# Shaping an antibody Fv against an Enterobacterales immunity protein

An arginine sits in a loop between helical stretches of the target, an immunity protein from Enterobacterales. The light chain of the starting antibody Fv gathers around it, while the heavy chain covers a neighbouring helical surface of charged and nonpolar residues.

Target: MSIMEKIIQNETVEDVLLAFTPNTAYQGIERMYVRYRFNIVSNRELLFTYQRLIKEAKLAEDEKGHTLKGPNWKEPKFVTDKKYGVE

Starting Fv: VH: EVQLVQSGAEVKKPGESLKISCKGSGYTFTDYIIGWVRQMPGKGLEWMGIIYPEDSLERYSPSFQGQVTISADKSITTAYLQWSSLKASDTAMYYCARSRSFSLIIARHWGQGTLVTVSS VL: DIVMTQTPLSSPVTLGQPASISCRSSQSLVYNDEYTLLYWLQQRPGQPPRLLIYEASNRFSGVPDRFSGSGAGTDFTLKISRVEAEDVGVYYCMQGLKEPETFGGGTKVEIK

Predicted starting complex, target first:
Amino acid sequence: MSIMEKIIQNETVEDVLLAFTPNTAYQGIERMYVRYRFNIVSNRELLFTYQRLIKEAKLAEDEKGHTLKGPNWKEPKFVTDKKYGVE
Amino acid sequence: EVQLVQSGAEVKKPGESLKISCKGSGYTFTDYIIGWVRQMPGKGLEWMGIIYPEDSLERYSPSFQGQVTISADKSITTAYLQWSSLKASDTAMYYCARSRSFSLIIARHWGQGTLVTVSS
Amino acid sequence: DIVMTQTPLSSPVTLGQPASISCRSSQSLVYNDEYTLLYWLQQRPGQPPRLLIYEASNRFSGVPDRFSGSGAGTDFTLKISRVEAEDVGVYYCMQGLKEPETFGGGTKVEIK
């Protein structure tokens, strides 16, 4: 099981989005959920969590639709704790 | 400017194969999904399926699973919808649309449509 | 599948007069007690659909303020306060709550 698959399976949708969508396209993370936890996509949880994080200023988008850290962004605990050994 | 340009109208007979195209321009093609929508004559709209051009991951609406194939060639920024054996009931207008999301709920850019007519 | 039912099928309207289009869903479209996943699209003659209203009541960018959406739960309305010639076309409601997304049958707005 890849590190990404372990993260998708074990961490909250919010924390995954906060950790990975800055510097990538939203659809890049959506693809991983389609592969590993499709119910999160089909029940709209992924999309509406992402939109909520934008509304809460934890994430932001530039004019081209790229995701950025928002003013209220906070590093997820699994990243701070290096739970999976990733930087 | 973002554009989705579809291939021209097709007149076909039952049993023939067909592949129609949707060429995207004005954006990074692999950053968005492409979906296909069917509109039968005088009827509403139906989602057929989607593709992620980056790795060609595809998902189909249940009623279209096994009925069509969606594909993409990211080197020429083009998505495709194809049939191995057309039926008269495939007569419809077919649209491609670009979205950030699997569901295409917020699709803002649509192709002009490709009319497919299947009759003997 | 969530069934979306639109009325009327056709709405002939005098220029400058209001139009009202109804949509009913077979189940509530409320997500997480927070979002109402109902969308309105316009399809002008010979053109692809375009988004007018998202989440029941929010106008999409570039949509004139003569268009308004309302409703909650299972009953929704699109209103055009003063119909213009460019508003001729077919209007669809769509639900985004469950896969597959499903559309209403459409309401044709035309000038009489």

All structures and outcomes here reflect how a prediction model sees the interface, and none was measured in a lab. Binder residues carry H: for the heavy chain or L: for the light chain and are numbered sequentially along each, not by an antibody scheme. Target residues have no prefix.

## Step 1: L:L97Y

Swapping leucine for tyrosine in CDR-L3 leaves predicted binding unchanged. L:Leu97 only grazes Arg44, the loop arginine, and L:Tyr97 merely brushes Ser42 and Arg44. The ring seems to find no surface to settle on, so leucine stays.

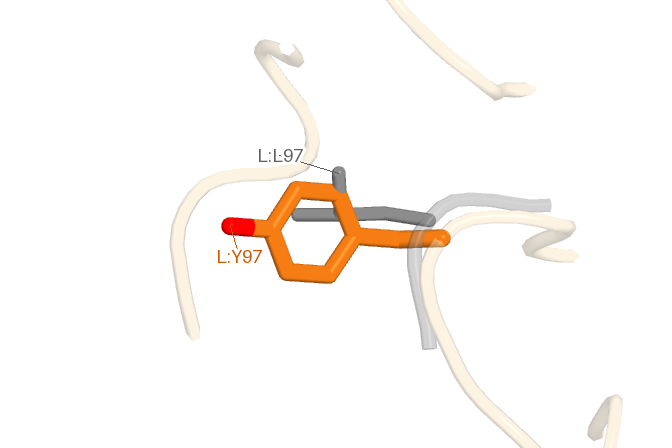
L:L97Y, with the old side chain in gray and the new in orange; target residues, blue in close-ups, are too distant to be drawn here. Here and below, any dashes link polar atoms that lie close in one sampled model; some don't hold up in repeat predictions, and the text doesn't count them.

## Step 2: L:Leu97 retained, H:D31Y tried

With tyrosine replacing this CDR-H1 aspartate, computed binding holds level. H:Asp31 rests against Ala25, and H:Tyr31 reaches His66 as well. The extra contact brings no evident benefit, and the swap is dropped.

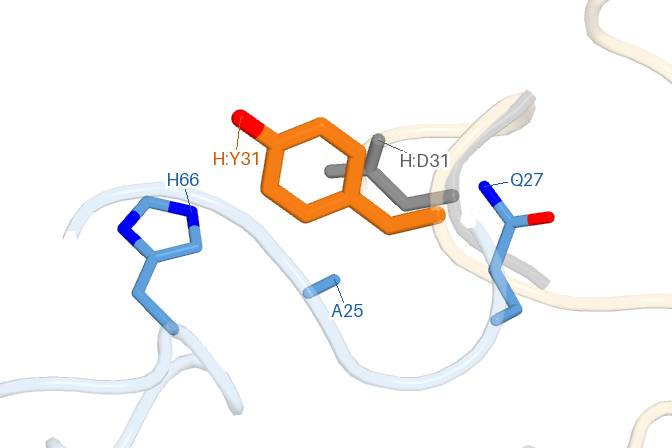
H:D31Y beside target Ala25, Gln27 and His66.

## Step 3: H:Y52K

Lysine in place of this CDR-H2 tyrosine is predicted to weaken binding greatly. H:Tyr52 lies across Gln27, Glu30, Arg31 and Val34 and hydrogen-bonds to Glu30. The variant cannot be placed reliably, so its contacts are unknown. Plausibly, a flexible lysine cannot replace the broad ring and brings positive charge too near Arg31. Tyrosine stays.

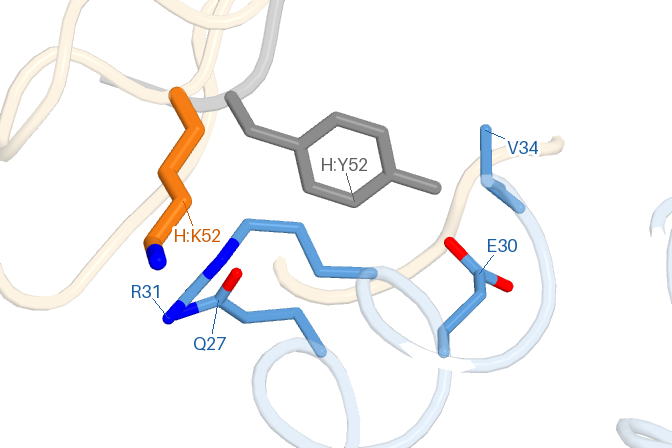
H:Y52K laid onto the earlier design's pose, with target Gln27, Glu30, Arg31 and Val34.

## Step 4: L:G96K

Lysine at this CDR-L3 glycine is predicted to be harmless, but no help. Both residues hydrogen-bond to Arg44 through their backbone, which may explain the tolerance. Elsewhere, H:Arg100 gains a hydrogen bond to the Gly65 backbone, while H:Arg59 loses its packing against Val34. The swap is not kept.

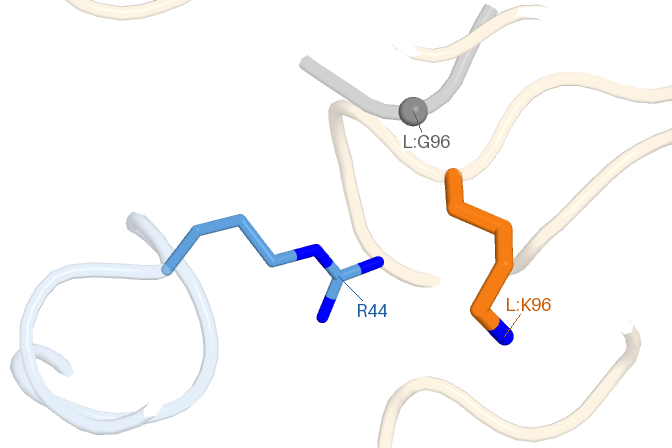
L:G96K next to target Arg44.

## Step 5: L:E99F

Predicted affinity increases when phenylalanine replaces this CDR-L3 glutamate. L:Glu99 skims Phe38, Ser42 and Arg44, and L:Phe99 only skims Arg44, so local contacts do not explain the gain.

The benefit may be indirect. H:Arg59 now hydrogen-bonds to the Val34 backbone, and H:Arg100 lies against Gly65 and bonds to its backbone. This variant becomes the best design so far.

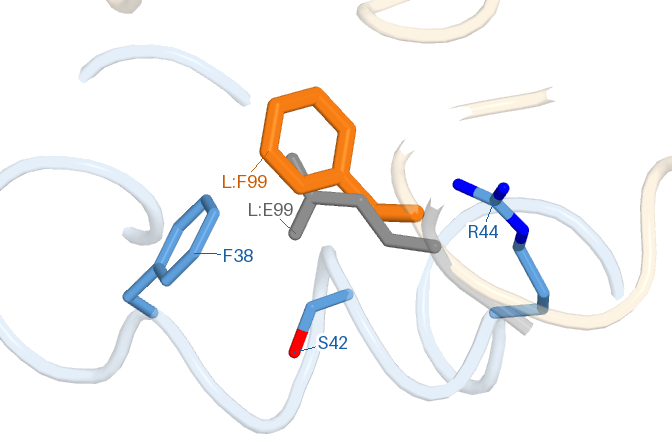
L:E99F with target Phe38, Ser42 and Arg44.

## Step 6: H:Y52R, H:E54Y and L:Y35M

These three swaps together send computed binding sharply down. Beforehand, H:Tyr52 bonds to Glu30 and rests on Arg31 and Val34, H:Glu54 lies against Arg31, and L:Tyr35 in CDR-L1 meets Phe48. Afterwards, no trustworthy pose emerges.

Another positive residue at H:52 echoes step 3 and is the natural suspect, but the blame cannot be separated among the three. All are discarded.

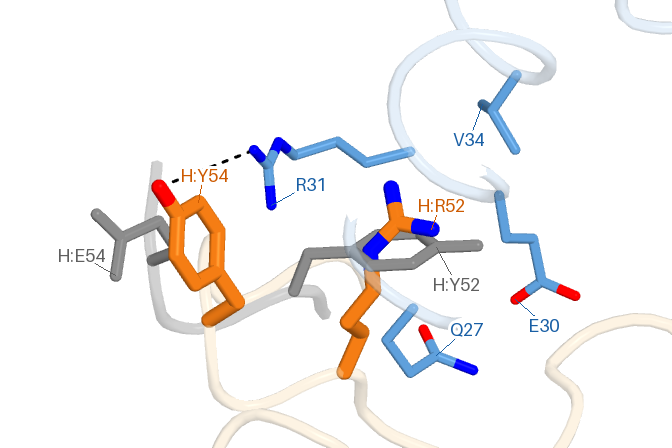
H:Y52R and H:E54Y with target Gln27, Glu30, Arg31 and Val34.

## Step 7: L:Y35P

Predicted binding is unchanged by proline at this CDR-L1 position. Where L:Tyr35 sits against Phe48, L:Pro35 makes only glancing contact with Phe48 and Gln51. However, L:Glu34 takes up packing against Phe48, and H:Leu57 against Arg35, which may offset the lost ring. The design keeps its tyrosine.

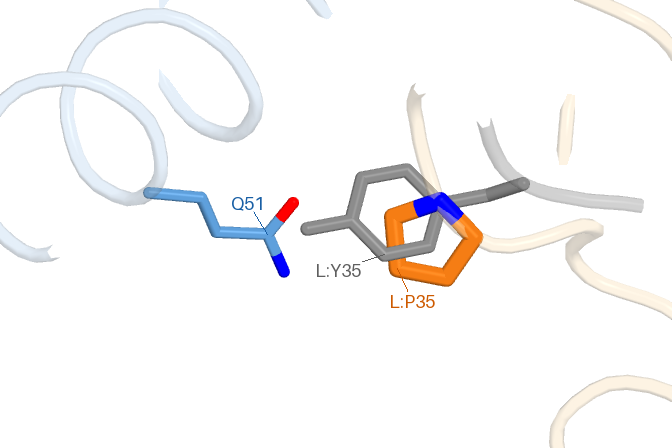
L:Y35P near target Gln51, with the old binder laid onto the new pose.

## Step 8: H:F102Y

Adding a hydroxyl to this CDR-H3 phenylalanine is predicted to be harmful. Both residues press against Glu30, Phe38 and Val41 and make a backbone hydrogen bond to Glu30, so the contacts do not reveal why. One possibility is that the hydroxyl must shed water beside nonpolar Phe38 and Val41 without finding a partner. Phenylalanine stays.

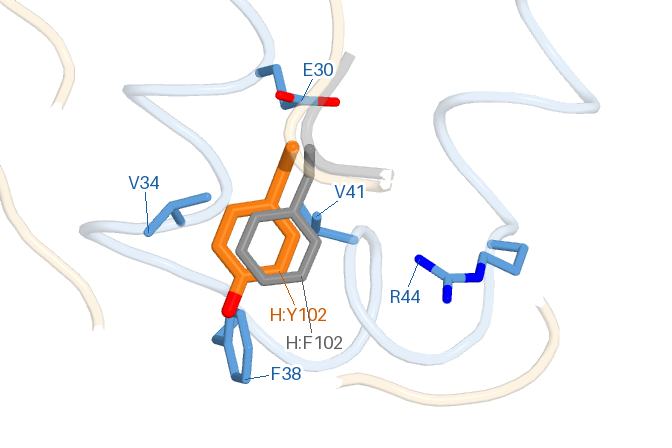
H:F102Y among target Glu30, Val34, Phe38, Val41 and Arg44.

## Step 9: H:I106L

Exchanging isoleucine for leucine in CDR-H3 leaves predicted affinity about the same. Neither holds a consistent contact with the target. Elsewhere, H:Tyr52 gains packing against Glu30 and H:Arg100 loses it against Gly65, with no apparent net effect. The swap is set aside.

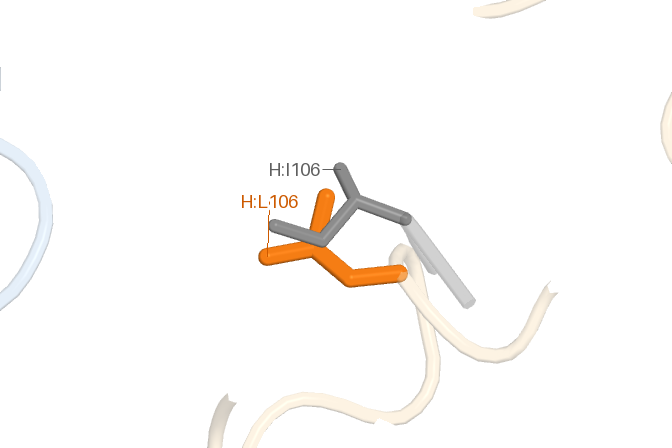
H:I106L, with no target residue near enough to draw.

## Step 10: H:S103D

Computed binding stays level with aspartate at this CDR-H3 serine. H:Ser103 lightly touches Arg44, and H:Asp103 lightly touches Arg44 and Leu47, while H:Leu57 gains packing against Arg35. An acid near an arginine might suggest a salt bridge, but none appears: opposite charges also need suitable geometry. Serine remains.

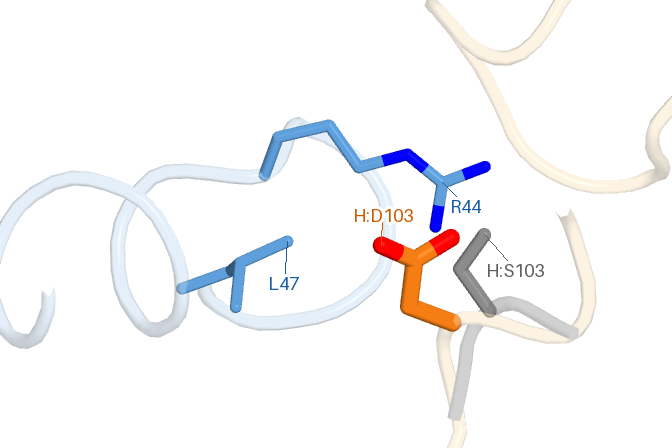
H:S103D beside target Arg44 and Leu47.

## Step 11: H:S101T

Threonine at another CDR-H3 serine is predicted to strengthen binding. H:Ser101 only brushes Tyr26, Glu30 and Leu47, whereas H:Thr101 settles against Tyr26. Threonine keeps the hydroxyl and adds a methyl group, which probably fills space beside the aromatic ring.

H:Leu57 also gains packing against Arg35, although H:Arg100 loses its salt bridge to Glu61. The swap joins L:E99F in the best design so far.

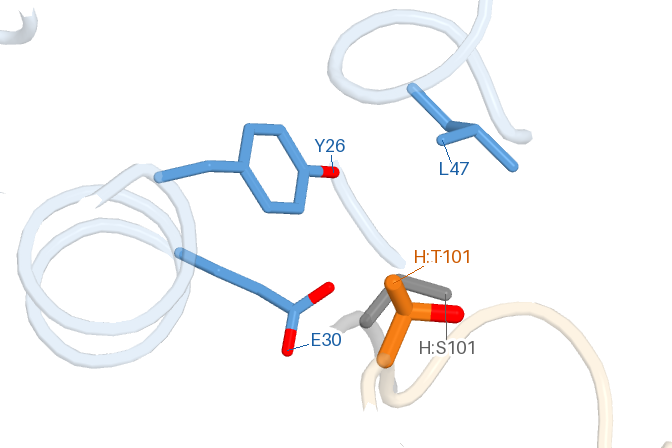
H:S101T with target Tyr26, Glu30 and Leu47.

## Step 12: H:R100L

Predicted affinity decreases when this CDR-H3 arginine becomes leucine. H:Arg100 hydrogen-bonds to the Gly65 backbone, while H:Leu100 just grazes Gln27. A shorter, nonpolar side chain can neither donate that bond nor complement acidic Glu61, which likely accounts for the loss. The swap is rejected.

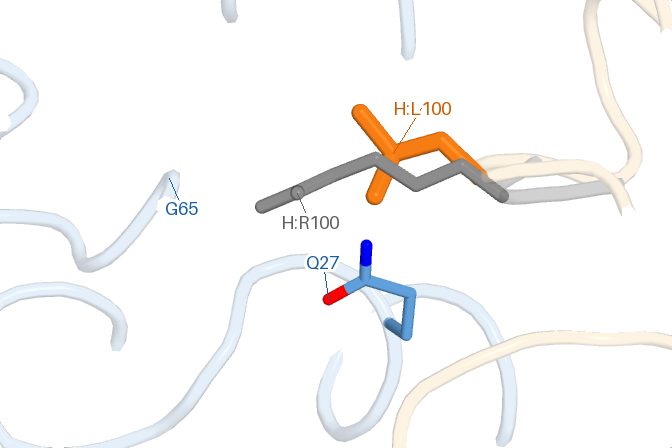
H:R100L with target Gln27 and Gly65.

## Step 13: H:D31N, H:S103Y and L:G96Y

Predicted binding is reduced by this combination. H:Asp31 has a faint contact with Gln27, and H:Asn31 has no lasting contact. H:Ser103 by now rests against Arg44; H:Tyr103 keeps that, adds Leu47 and hydrogen-bonds to the Val41 backbone. L:Tyr96 retains glycine's backbone bond to Arg44 and also leans on Leu47.

Added contacts therefore need not improve a design. Two large rings may crowd the same patch, or the lost charge may matter, but no swap is isolated here. None is carried forward.

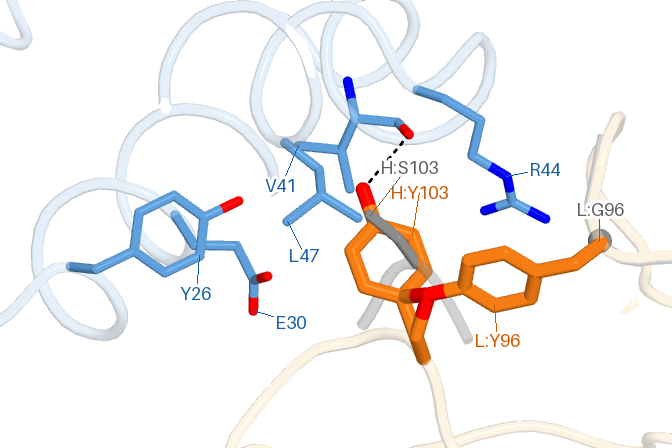
H:S103Y and L:G96Y with target Tyr26, Glu30, Val41, Arg44 and Leu47.

## Step 14: H:I106P

Proline at this CDR-H3 position is predicted to be harmless, without any gain. Like isoleucine, it makes no persistent contact with the target, and the loop apparently tolerates its restricted backbone. Isoleucine stays.

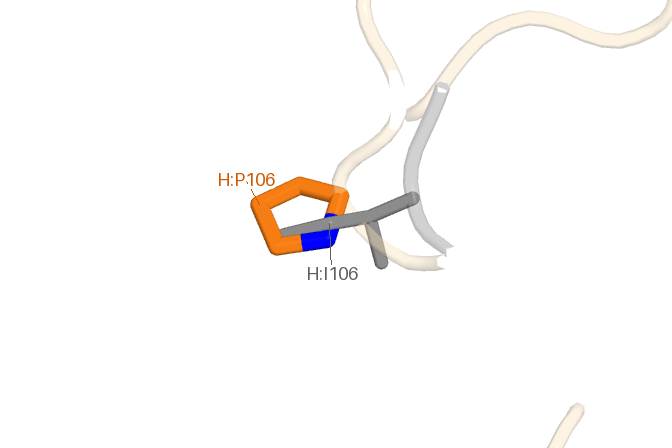
H:I106P, with no target residue within drawing distance.

## Step 15: H:R100K, L:F60A and L:P100Q

Computed binding goes up with these three swaps. H:Lys100 trades arginine's hydrogen bond to the Gly65 backbone for a salt bridge with Glu61. Neither L:60 in CDR-L2 nor L:100 in CDR-L3 steadily touches the target, before or after.

Elsewhere, the H:Thr30 backbone gains a hydrogen bond to Gln27, and H:Asp31 meets Ala25 and bonds to His66, while L:Phe99 loses a backbone-to-backbone bond with Ser42. The salt bridge is an appealing explanation, but the light-chain swaps could act through loop shape, so credit belongs to the group. All three are kept.

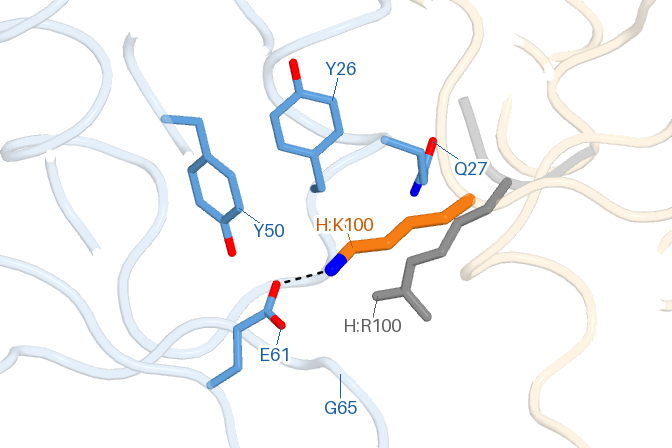
H:R100K with target Tyr26, Gln27, Tyr50, Glu61 and Gly65.

## The resulting design

The best design overall carries L:E99F, H:S101T, H:R100K, L:F60A and L:P100Q. Its predicted binding is greatly improved over the start, and its interface is modelled with confidence.

Final Fv: VH: EVQLVQSGAEVKKPGESLKISCKGSGYTFTDYIIGWVRQMPGKGLEWMGIIYPEDSLERYSPSFQGQVTISADKSITTAYLQWSSLKASDTAMYYCARSKTFSLIIARHWGQGTLVTVSS VL: DIVMTQTPLSSPVTLGQPASISCRSSQSLVYNDEYTLLYWLQQRPGQPPRLLIYEASNRASGVPDRFSGSGAGTDFTLKISRVEAEDVGVYYCMQGLKFQETFGGGTKVEIK

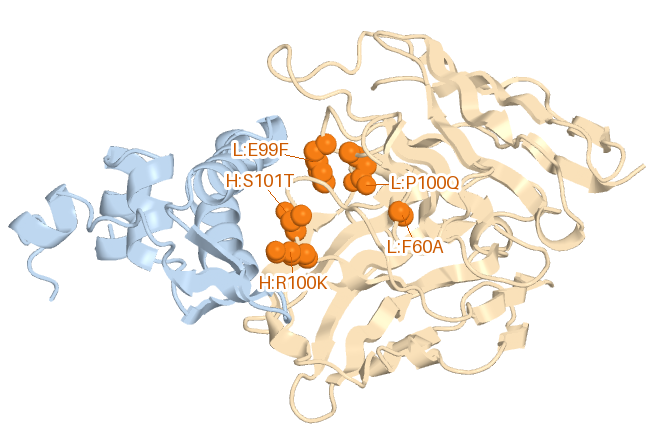
The whole final complex, with the target in pale blue, the binder in pale orange and side chains that differ from the start as orange spheres.

## What this target wants from a binder

Along the helical surface from Gln27 to Val41, the predictions favor aromatic residues: tyrosine at H:52, which both packs and bonds to Glu30, and phenylalanine at H:102, against Val34, Phe38 and Val41. In the final model, acidic H:Glu54 and H:Asp55 pair with Arg31, and H:Asp55 with Arg35 too, though neither is tested alone.

In CDR-H3, they favor threonine at H:101 against Tyr26, and a long, positive side chain at H:100 near Glu61 and Gly65. Small H:Ser103 suffices to bond with Glu30 and Arg44.

On the light chain, phenylalanine is preferred to glutamate at L:99, where it ends up against Phe38 and Ser42. Arg44 is held by L:Glu101, L:Tyr31 and the backbones of L:Gly96 and L:Leu97, while CDR-L1 covers Phe48.

The predictions argue against a positive residue at H:52, a ring hydroxyl at H:102, leucine at H:100, and the combination of tyrosines at H:103 and L:96 with asparagine at H:31. The single swaps tried at H:31, H:103, H:106, L:35, L:96 and L:97 are tolerated but bring no predicted gain.